# Mutating a nanobody against SecB

Our target is the preprotein translocase subunit SecB from Shewanella sp. c952.

Target sequence: MDRAGGNWNPQINLDLQTGVTELSPEIQEVVLTVTVSAKQGEKTAFLVEVKQAGVFLLRNLSEEDTKRAFGAICPNVLFPYARAQVSHLVTQGGFPQLLLPPVNFDALFAANANQSSPDAPGNPQPN

Starting nanobody, numbered sequentially along its chain: QVQLQESGGGLVQAGGSLRLSCAASGRTRSILEMGWFRQAPGKEREFVATILLLNGEPYYTDSVKGRFTISRDNAKNTVYLQMNSLKPDDTAVYYCAASPWFNYNPDNAGEMDYWGQGTQVTVSS

Folding the sequences together gives this model.
Amino acid sequence: MDRAGGNWNPQINLDLQTGVTELSPEIQEVVLTVTVSAKQGEKTAFLVEVKQAGVFLLRNLSEEDTKRAFGAICPNVLFPYARAQVSHLVTQGGFPQLLLPPVNFDALFAANANQSSPDAPGNPQPN
Amino acid sequence: QVQLQESGGGLVQAGGSLRLSCAASGRTRSILEMGWFRQAPGKEREFVATILLLNGEPYYTDSVKGRFTISRDNAKNTVYLQMNSLKPDDTAVYYCAASPWFNYNPDNAGEMDYWGQGTQVTVSS
């Protein structure tokens, strides 16, 4: 928690993505990917990517409710673990502690559902 | 495992219409986005349209806006591409694609993981 060579005031950019792999009709692996970059001025101070996976049993849900679980419920469960790992990696990198604020995946899911998207999706760089 | 099956391609005169269909089968519960890409001879594959399966929100490349409409039938795990006012420049192999990823940052569209075999669309003048 030492001063890191002056005034530490980074711009934090947070990218979030949820992916699903069906293991069986009722069992899915859900992966929350959290990508955090910190920029101070035009320099990138760090980039951290955490992929937090979990295996979920989903029963007696409509198809619509199952997809809402993937978009909100499952990532809400996974995020505290991903947040802890981000904090650990940033501190191990020698930067001041970064604790991501709580993320409301229900609100993000709803906002994405109601907002206009870019005219064309790009192809993000493959992992 | 997910399989995608396209249908509805063919030969049509300029100004005509075609409707493409893509049915998903297998482990479809994990599919969160579906869409269409196309590849003309000698060109790279390009994005045409996608639809988010959770809410039905569509996205289109500029050259097809107002002419093409993507839609879904979740009960059948099927997406459709209605192509109107077709031009010779629309001639290509059209591929259905699907993604198990939901991107909360819309400016960073996801990568497609599953691909169909493609269906030929030929627009004659």

Every structure and binding effect we discuss is a prediction, and none has been measured.

## Trial 1: Glutamine in place of Tyr59, serine in place of Tyr104, histidine in place of Asn105

With these three mutations the nanobody ranks worse, so the starting design remains our reference, the best so far. In CDR3, Tyr104 pairs its backbone with SecB's Leu16 and lies against the target's Phe105 and Leu108, while the binder's Asn105 hydrogen-bonds to target Asp15. Binder Tyr59 has no lasting contact. The mutant cannot be placed reliably, and we cannot single out a culprit.

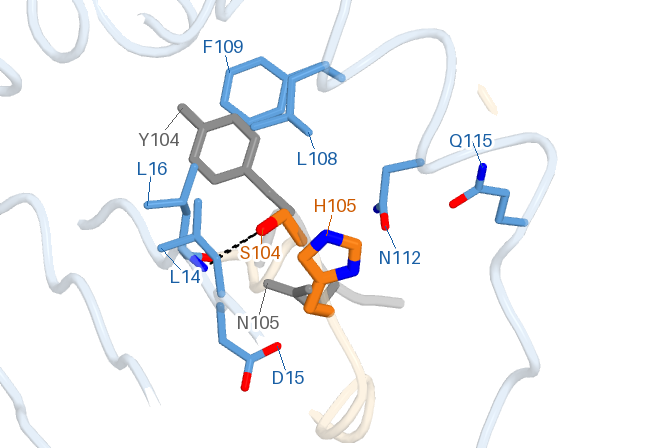
Serine in place of Tyr104 and histidine in place of Asn105, old side chains gray and new ones orange, with SecB residues including Asp15, Leu16 and Leu108 in blue. Here and below, any dashes link polar atoms that lie close in one sampled model; the discussion ignores those that don't recur across predictions.

## Trial 2: Serine in place of Asn103

Serine here raises computed binding and gives us a new reference. Both residues only graze SecB's Leu16, Gln17 and Asn112. The nanobody shifts on the target, but the local contacts don't explain the gain.

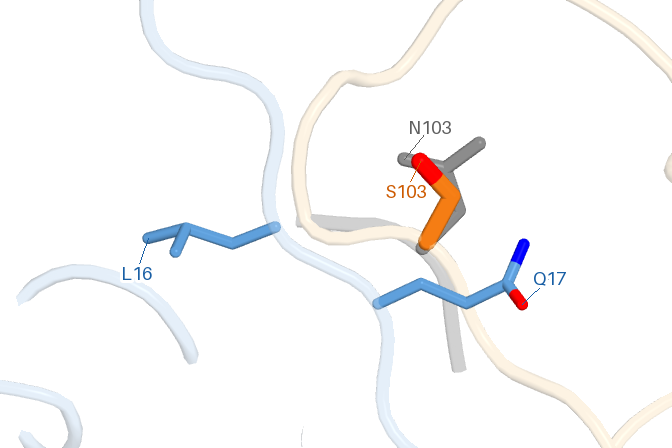
Serine in place of Asn103, beside SecB's Leu16 and Gln17.

## Trial 3: Asparagine in place of Pro100

This mutation ranks better, and we carry it forward. The backbone hydrogen bond to SecB's Val20 survives. Elsewhere, binder Asn55 gains contact with target Phe109, and binder Ser30 loses contact with target Thr21. Proline's ring restricts the backbone, so removing it may let CDR3 settle more comfortably along the target's strand.

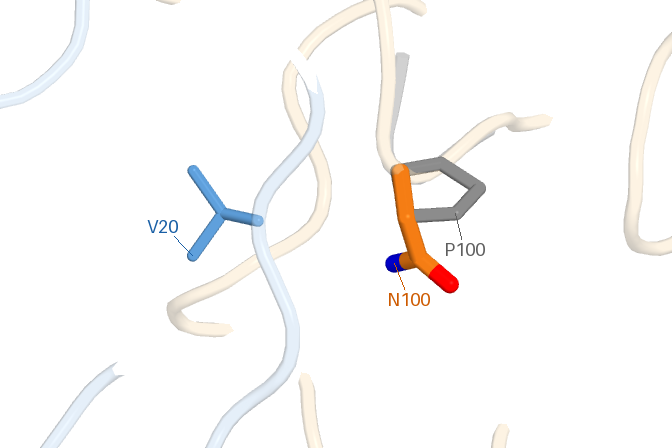
Asparagine in place of Pro100, with SecB's Val20.

## Trial 4: Tyrosine in place of Ser30

Computed binding goes down with tyrosine, so we keep serine. Yet look at what the larger side chain does: it retains SecB's Val20, reaches Phe70, and hydrogen-bonds to Glu22 and Gln28. The pose also moves, and binder Arg27 trades its hydrogen bond to the backbone of target Glu22 for a salt bridge. Perhaps accommodating the ring costs more than the added contacts return.

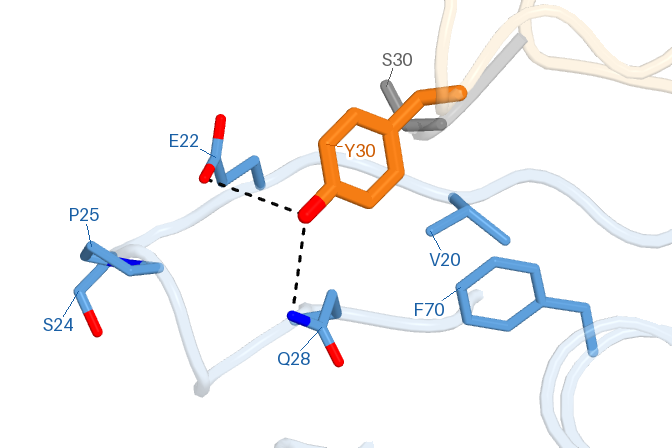
Tyrosine in place of Ser30, among SecB's Val20, Glu22, Gln28 and Phe70.

## Trial 5: Lysine in place of Arg27, threonine in place of Asp107, aspartate in place of Asn108

Together these rank about the same, and the reference stands. Lysine rests against SecB's Glu22, where arginine bonded to the backbone. Binder position 107 has no regular partner either way, and position 108 loses only a faint touch on target Asp15 and Gln17. These contacts may matter little, or their effects may cancel.

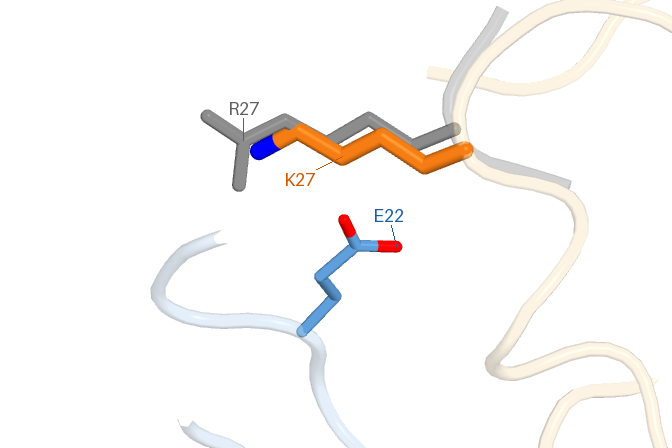
Lysine in place of Arg27, next to SecB's Glu22.

## Trial 6: Proline in place of Leu32

Proline ranks far worse and is dropped. The CDR1 leucine makes a hydrophobic contact with SecB's Val20, whereas the mutant has no dependable pose. Proline both shortens the side chain's reach and constrains the backbone, and either could be responsible.

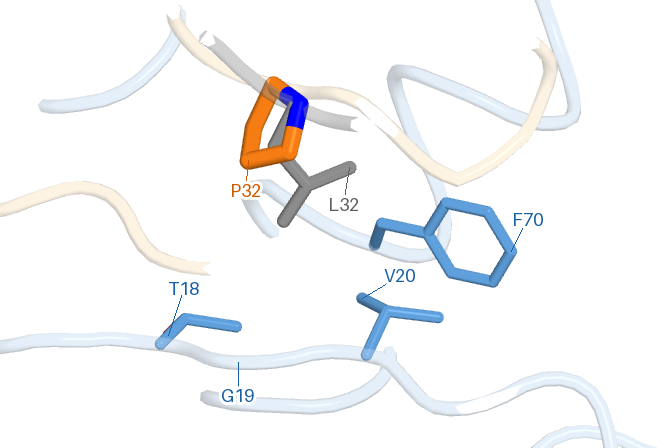
Proline in place of Leu32, with SecB's Thr18, Val20 and Phe70.

## Trial 7: Tyrosine in place of Phe102

Adding this one hydroxyl lowers computed binding, so phenylalanine stays. Tyrosine keeps the backbone pairing with SecB's Thr18 and adds a hydrogen bond to its Asn112, but no longer sits snugly against Thr18. The pose shifts, bringing new bonds to target Lys67 and Glu64. We might infer that the plain ring's fit is worth more than these polar additions.

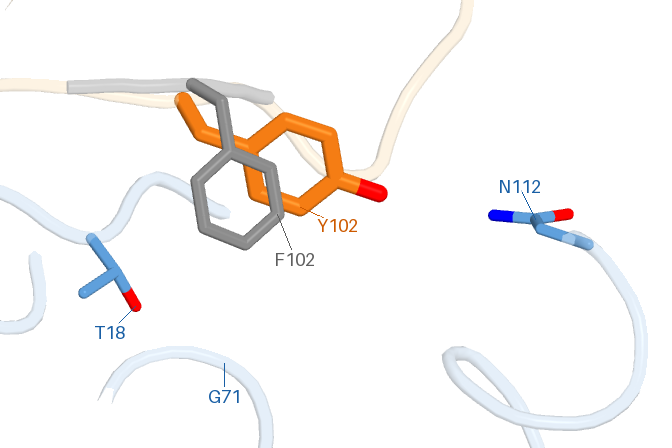
Tyrosine in place of Phe102, near SecB's Thr18, Gly71 and Asn112.

## Trial 8: Tyrosine in place of Leu52

The tyrosine variant ranks worse, and we set it aside. Leucine brushes SecB's Phe109, while the bigger ring finds no stable partner. Binder Arg72 gains a salt bridge and Asn74 a hydrogen bond, both to target Glu64, so the contacts offer no clear reason for the decline.

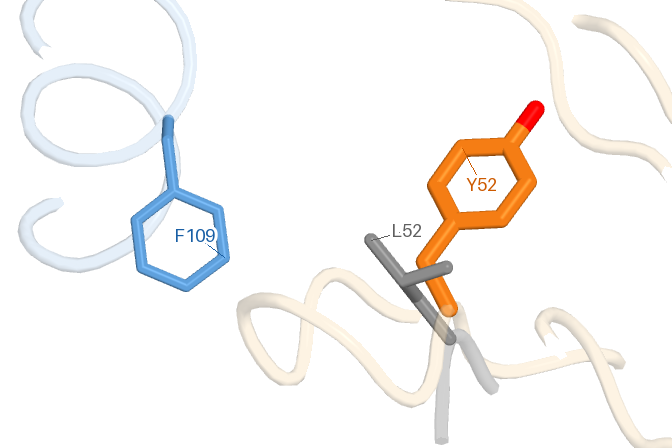
Tyrosine in place of Leu52, with SecB's Phe109.

## Trial 9: Glycine in place of Pro106

Glycine leaves computed binding essentially unchanged, and we keep the reference. Neither residue holds on to SecB. Although the pose moves, this part of CDR3 seems to tolerate a more flexible backbone.

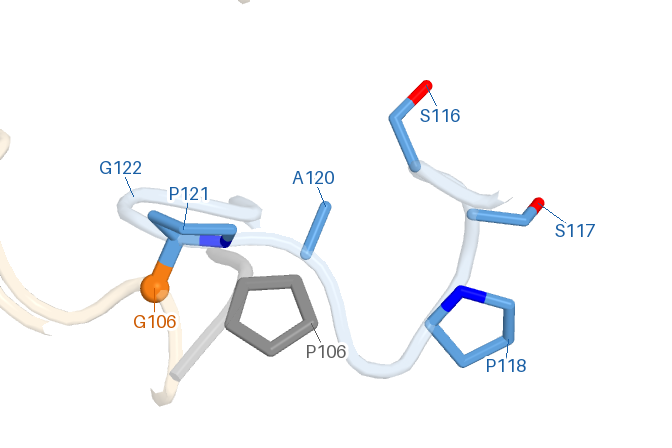
Glycine in place of Pro106, with SecB's Ser116, Pro118 and Pro121.

## Trial 10: Asparagine in place of Leu32

Computed binding falls sharply with asparagine, so leucine remains. The new residue leaves SecB's Val20 and merely skims its Asn13 and Leu14. As the pose shifts, binder Arg27, Leu54 and Asn55 lose contacts with target Glu22, Lys67 and Phe109, respectively. Asparagine is close to leucine in size but polar. Taken with the proline result, this suggests that leucine's hydrophobic fit helps position the whole nanobody.

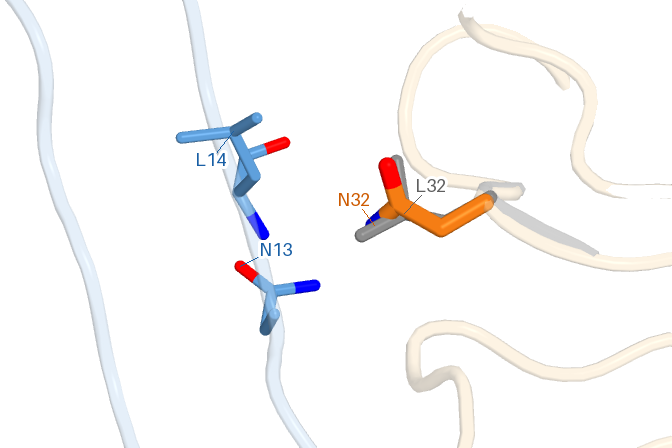
Asparagine in place of Leu32, near SecB's Asn13 and Leu14, with the old binder overlaid on the new pose.

## Trial 11: Isoleucine in place of Leu54

Isoleucine ranks better and joins the reference. It keeps SecB's Lys67 and Phe109 as neighbours and exchanges Phe70 for Gly71. Meanwhile, the backbones of binder Thr28 and Arg29 gain hydrogen bonds to target Lys67. Framework Arg72 also escapes that lysine's positive charge and forms a salt bridge with target Glu64.

Branching nearer the backbone may seat CDR2 better on this helix. But remember that the same polar contacts appear in trial 7, which ranks worse, so they don't guarantee a gain.

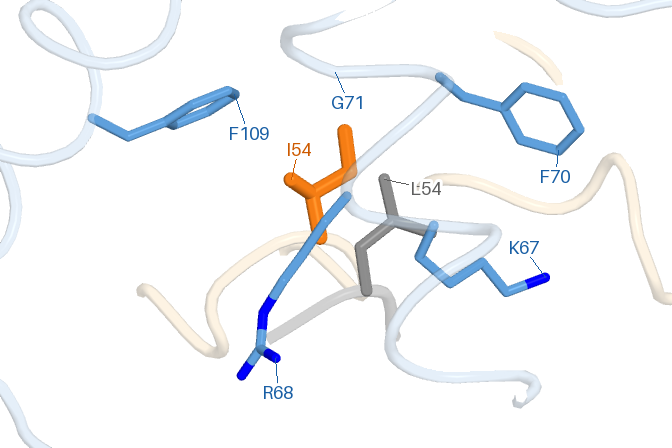
Isoleucine in place of Leu54, among SecB's Lys67, Phe70, Gly71 and Phe109.

## Trial 12: Isoleucine in place of Leu32, serine in place of Gly56, leucine in place of Phe102

This combination ranks far worse and is discarded. In the reference, Leu32 nestles against SecB's Thr18, Val20 and Phe70, and binder Phe102 against target Thr18, Gly71 and Phe109. Binder Gly56 has no persistent contact. The mutant yields no trustworthy pose. Positions 32 and 102 remain hydrophobic, which hints that shape matters too, though we cannot separate the three effects.

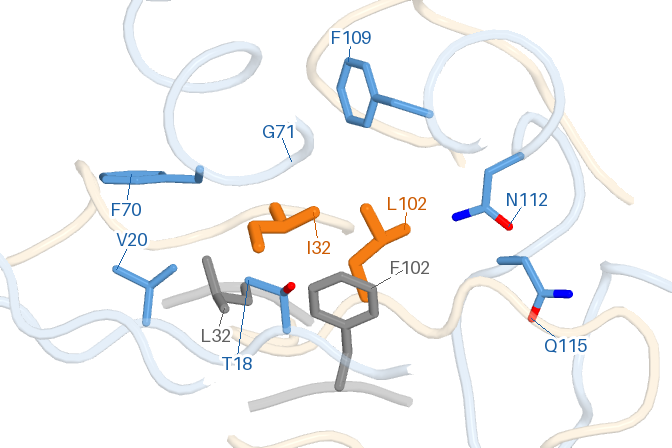
Leucine in place of Phe102 and isoleucine in place of Leu32, with SecB's Thr18, Val20, Phe70 and Phe109.

## Trial 13: Serine in place of Gly110

The serine variant ranks about level with the reference, which we retain. The pose shifts, but neither residue settles against SecB, consistent with a position that has room for a small polar group.

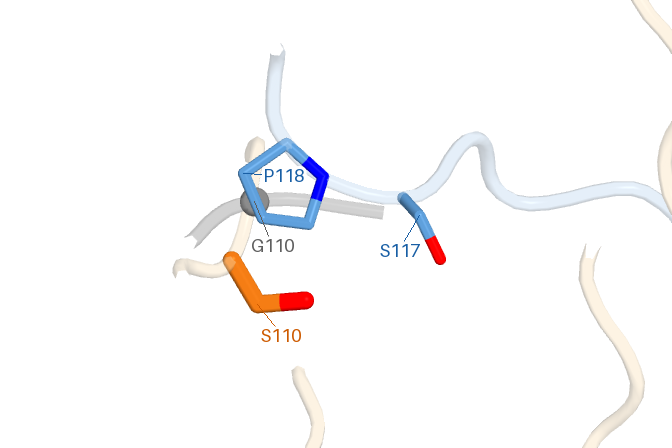
Serine in place of Gly110, with SecB's Ser117 and Pro118 and the old binder overlaid on the new pose.

## Trial 14: Lysine in place of Tyr59, leucine in place of Asp107, serine in place of Gly110

Computed binding goes up, and all three mutations enter the reference. None of these positions touches SecB consistently, before or after. Instead, binder Asn108 gains a hydrogen bond to target Asp15, while binder Ser103 and Asn105 lose contacts along target Leu14 to Leu16. The benefit may be indirect, through loop shape or a more positive overall charge, and this trial alone cannot assign it to any one mutation.

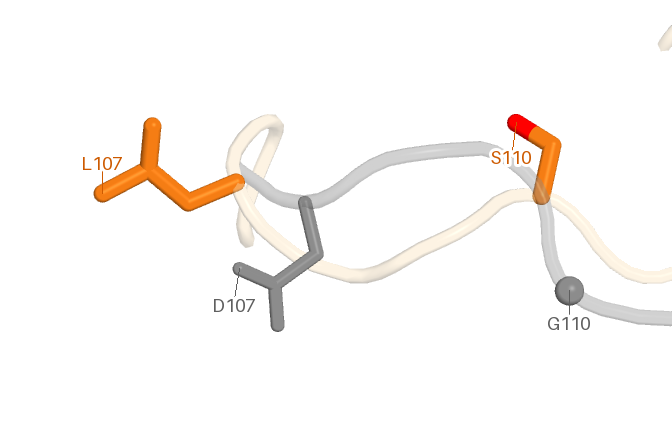
Leucine in place of Asp107 and serine in place of Gly110, with no SecB residue near enough to draw.

## Trial 15: Tyrosine in place of Lys59

Restoring tyrosine ranks far worse, so lysine stays. The lysine has no fixed partner, whereas tyrosine reaches SecB's Pro124, and binder Ser103 regains a hydrogen bond to the backbone of target Leu16. Those gains don't explain the drop. Still, this reversal isolates position 59: alongside the binder's Leu107 and Ser110, the predictions strongly prefer lysine.

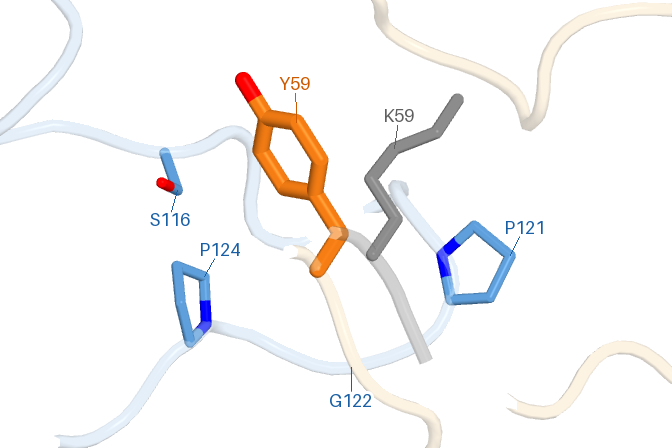
Tyrosine in place of Lys59, with SecB's Pro121, Gly122 and Pro124.

## Trial 16: Leucine in place of Ile31, aspartate in place of Tyr104, glutamate in place of Asn105

Computed binding holds about steady, and the reference is unchanged. Binder position 31 loses its backbone hydrogen bond to SecB's Lys67. Aspartate gives up the tyrosine's broad contact with the target's strand and helices and only grazes target Asn9, which the new glutamate leans against. Notice, though, that the pose is different. A similar rank in another arrangement doesn't show that Tyr104 is dispensable in the original one.

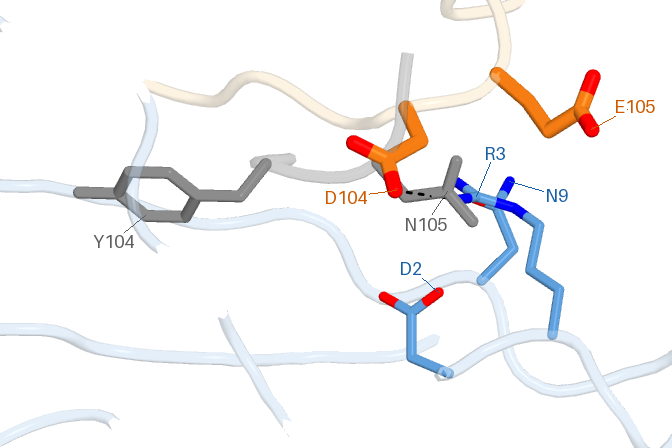
Aspartate in place of Tyr104 and glutamate in place of Asn105, with SecB's Asp2, Arg3 and Asn9 and the old binder overlaid on the new pose.

## The resulting design and what SecB asks of it

The best design overall comes from trial 14: QVQLQESGGGLVQAGGSLRLSCAASGRTRSILEMGWFRQAPGKEREFVATILLINGEPKYTDSVKGRFTISRDNAKNTVYLQMNSLKPDDTAVYYCAASNWFSYNPLNASEMDYWGQGTQVTVSS

It carries Ile54, Lys59, Asn100, Ser103, Leu107 and Ser110, ranks far better than the start, and has a confidently predicted interface.

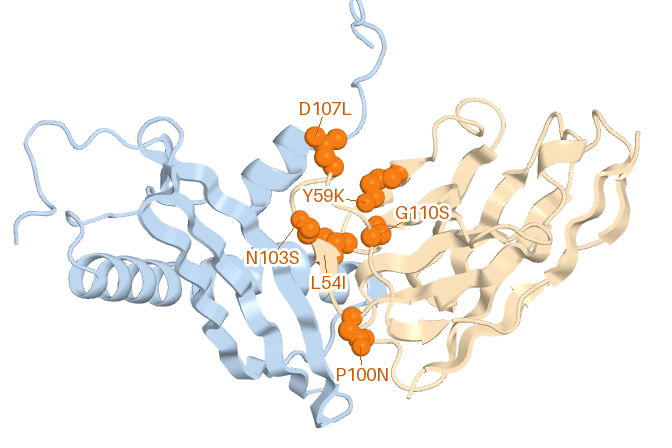
The whole final complex, with SecB pale blue, the nanobody pale orange, and side chains that differ from the start as orange spheres.

So what do the predictions favor? They favor a CDR3 whose backbone at positions 100, 102 and 104 pairs with SecB's Val20, Thr18 and Leu16, with asparagine preferred to proline at 100. In this pose, the binder's aliphatic Leu32 and aromatic Phe102 and Tyr104 bridge that strand and the target's helices, and branched Ile54 fits against target Lys67, Gly71 and Phe109. Around this core, the CDR1 backbone bonds to target Lys67, and the binder's positive Arg72 meets target Glu64. Serine at binder position 103 and lysine at 59 are also preferred, for reasons the contacts leave open.

The predictions argue against proline or asparagine at binder position 32, and against tyrosine at 30, 52 or 102. Extra contacts can come with a worse rank, so they favor preserving the core's close hydrophobic fit over adding bulk or hydrogen bonds for their own sake.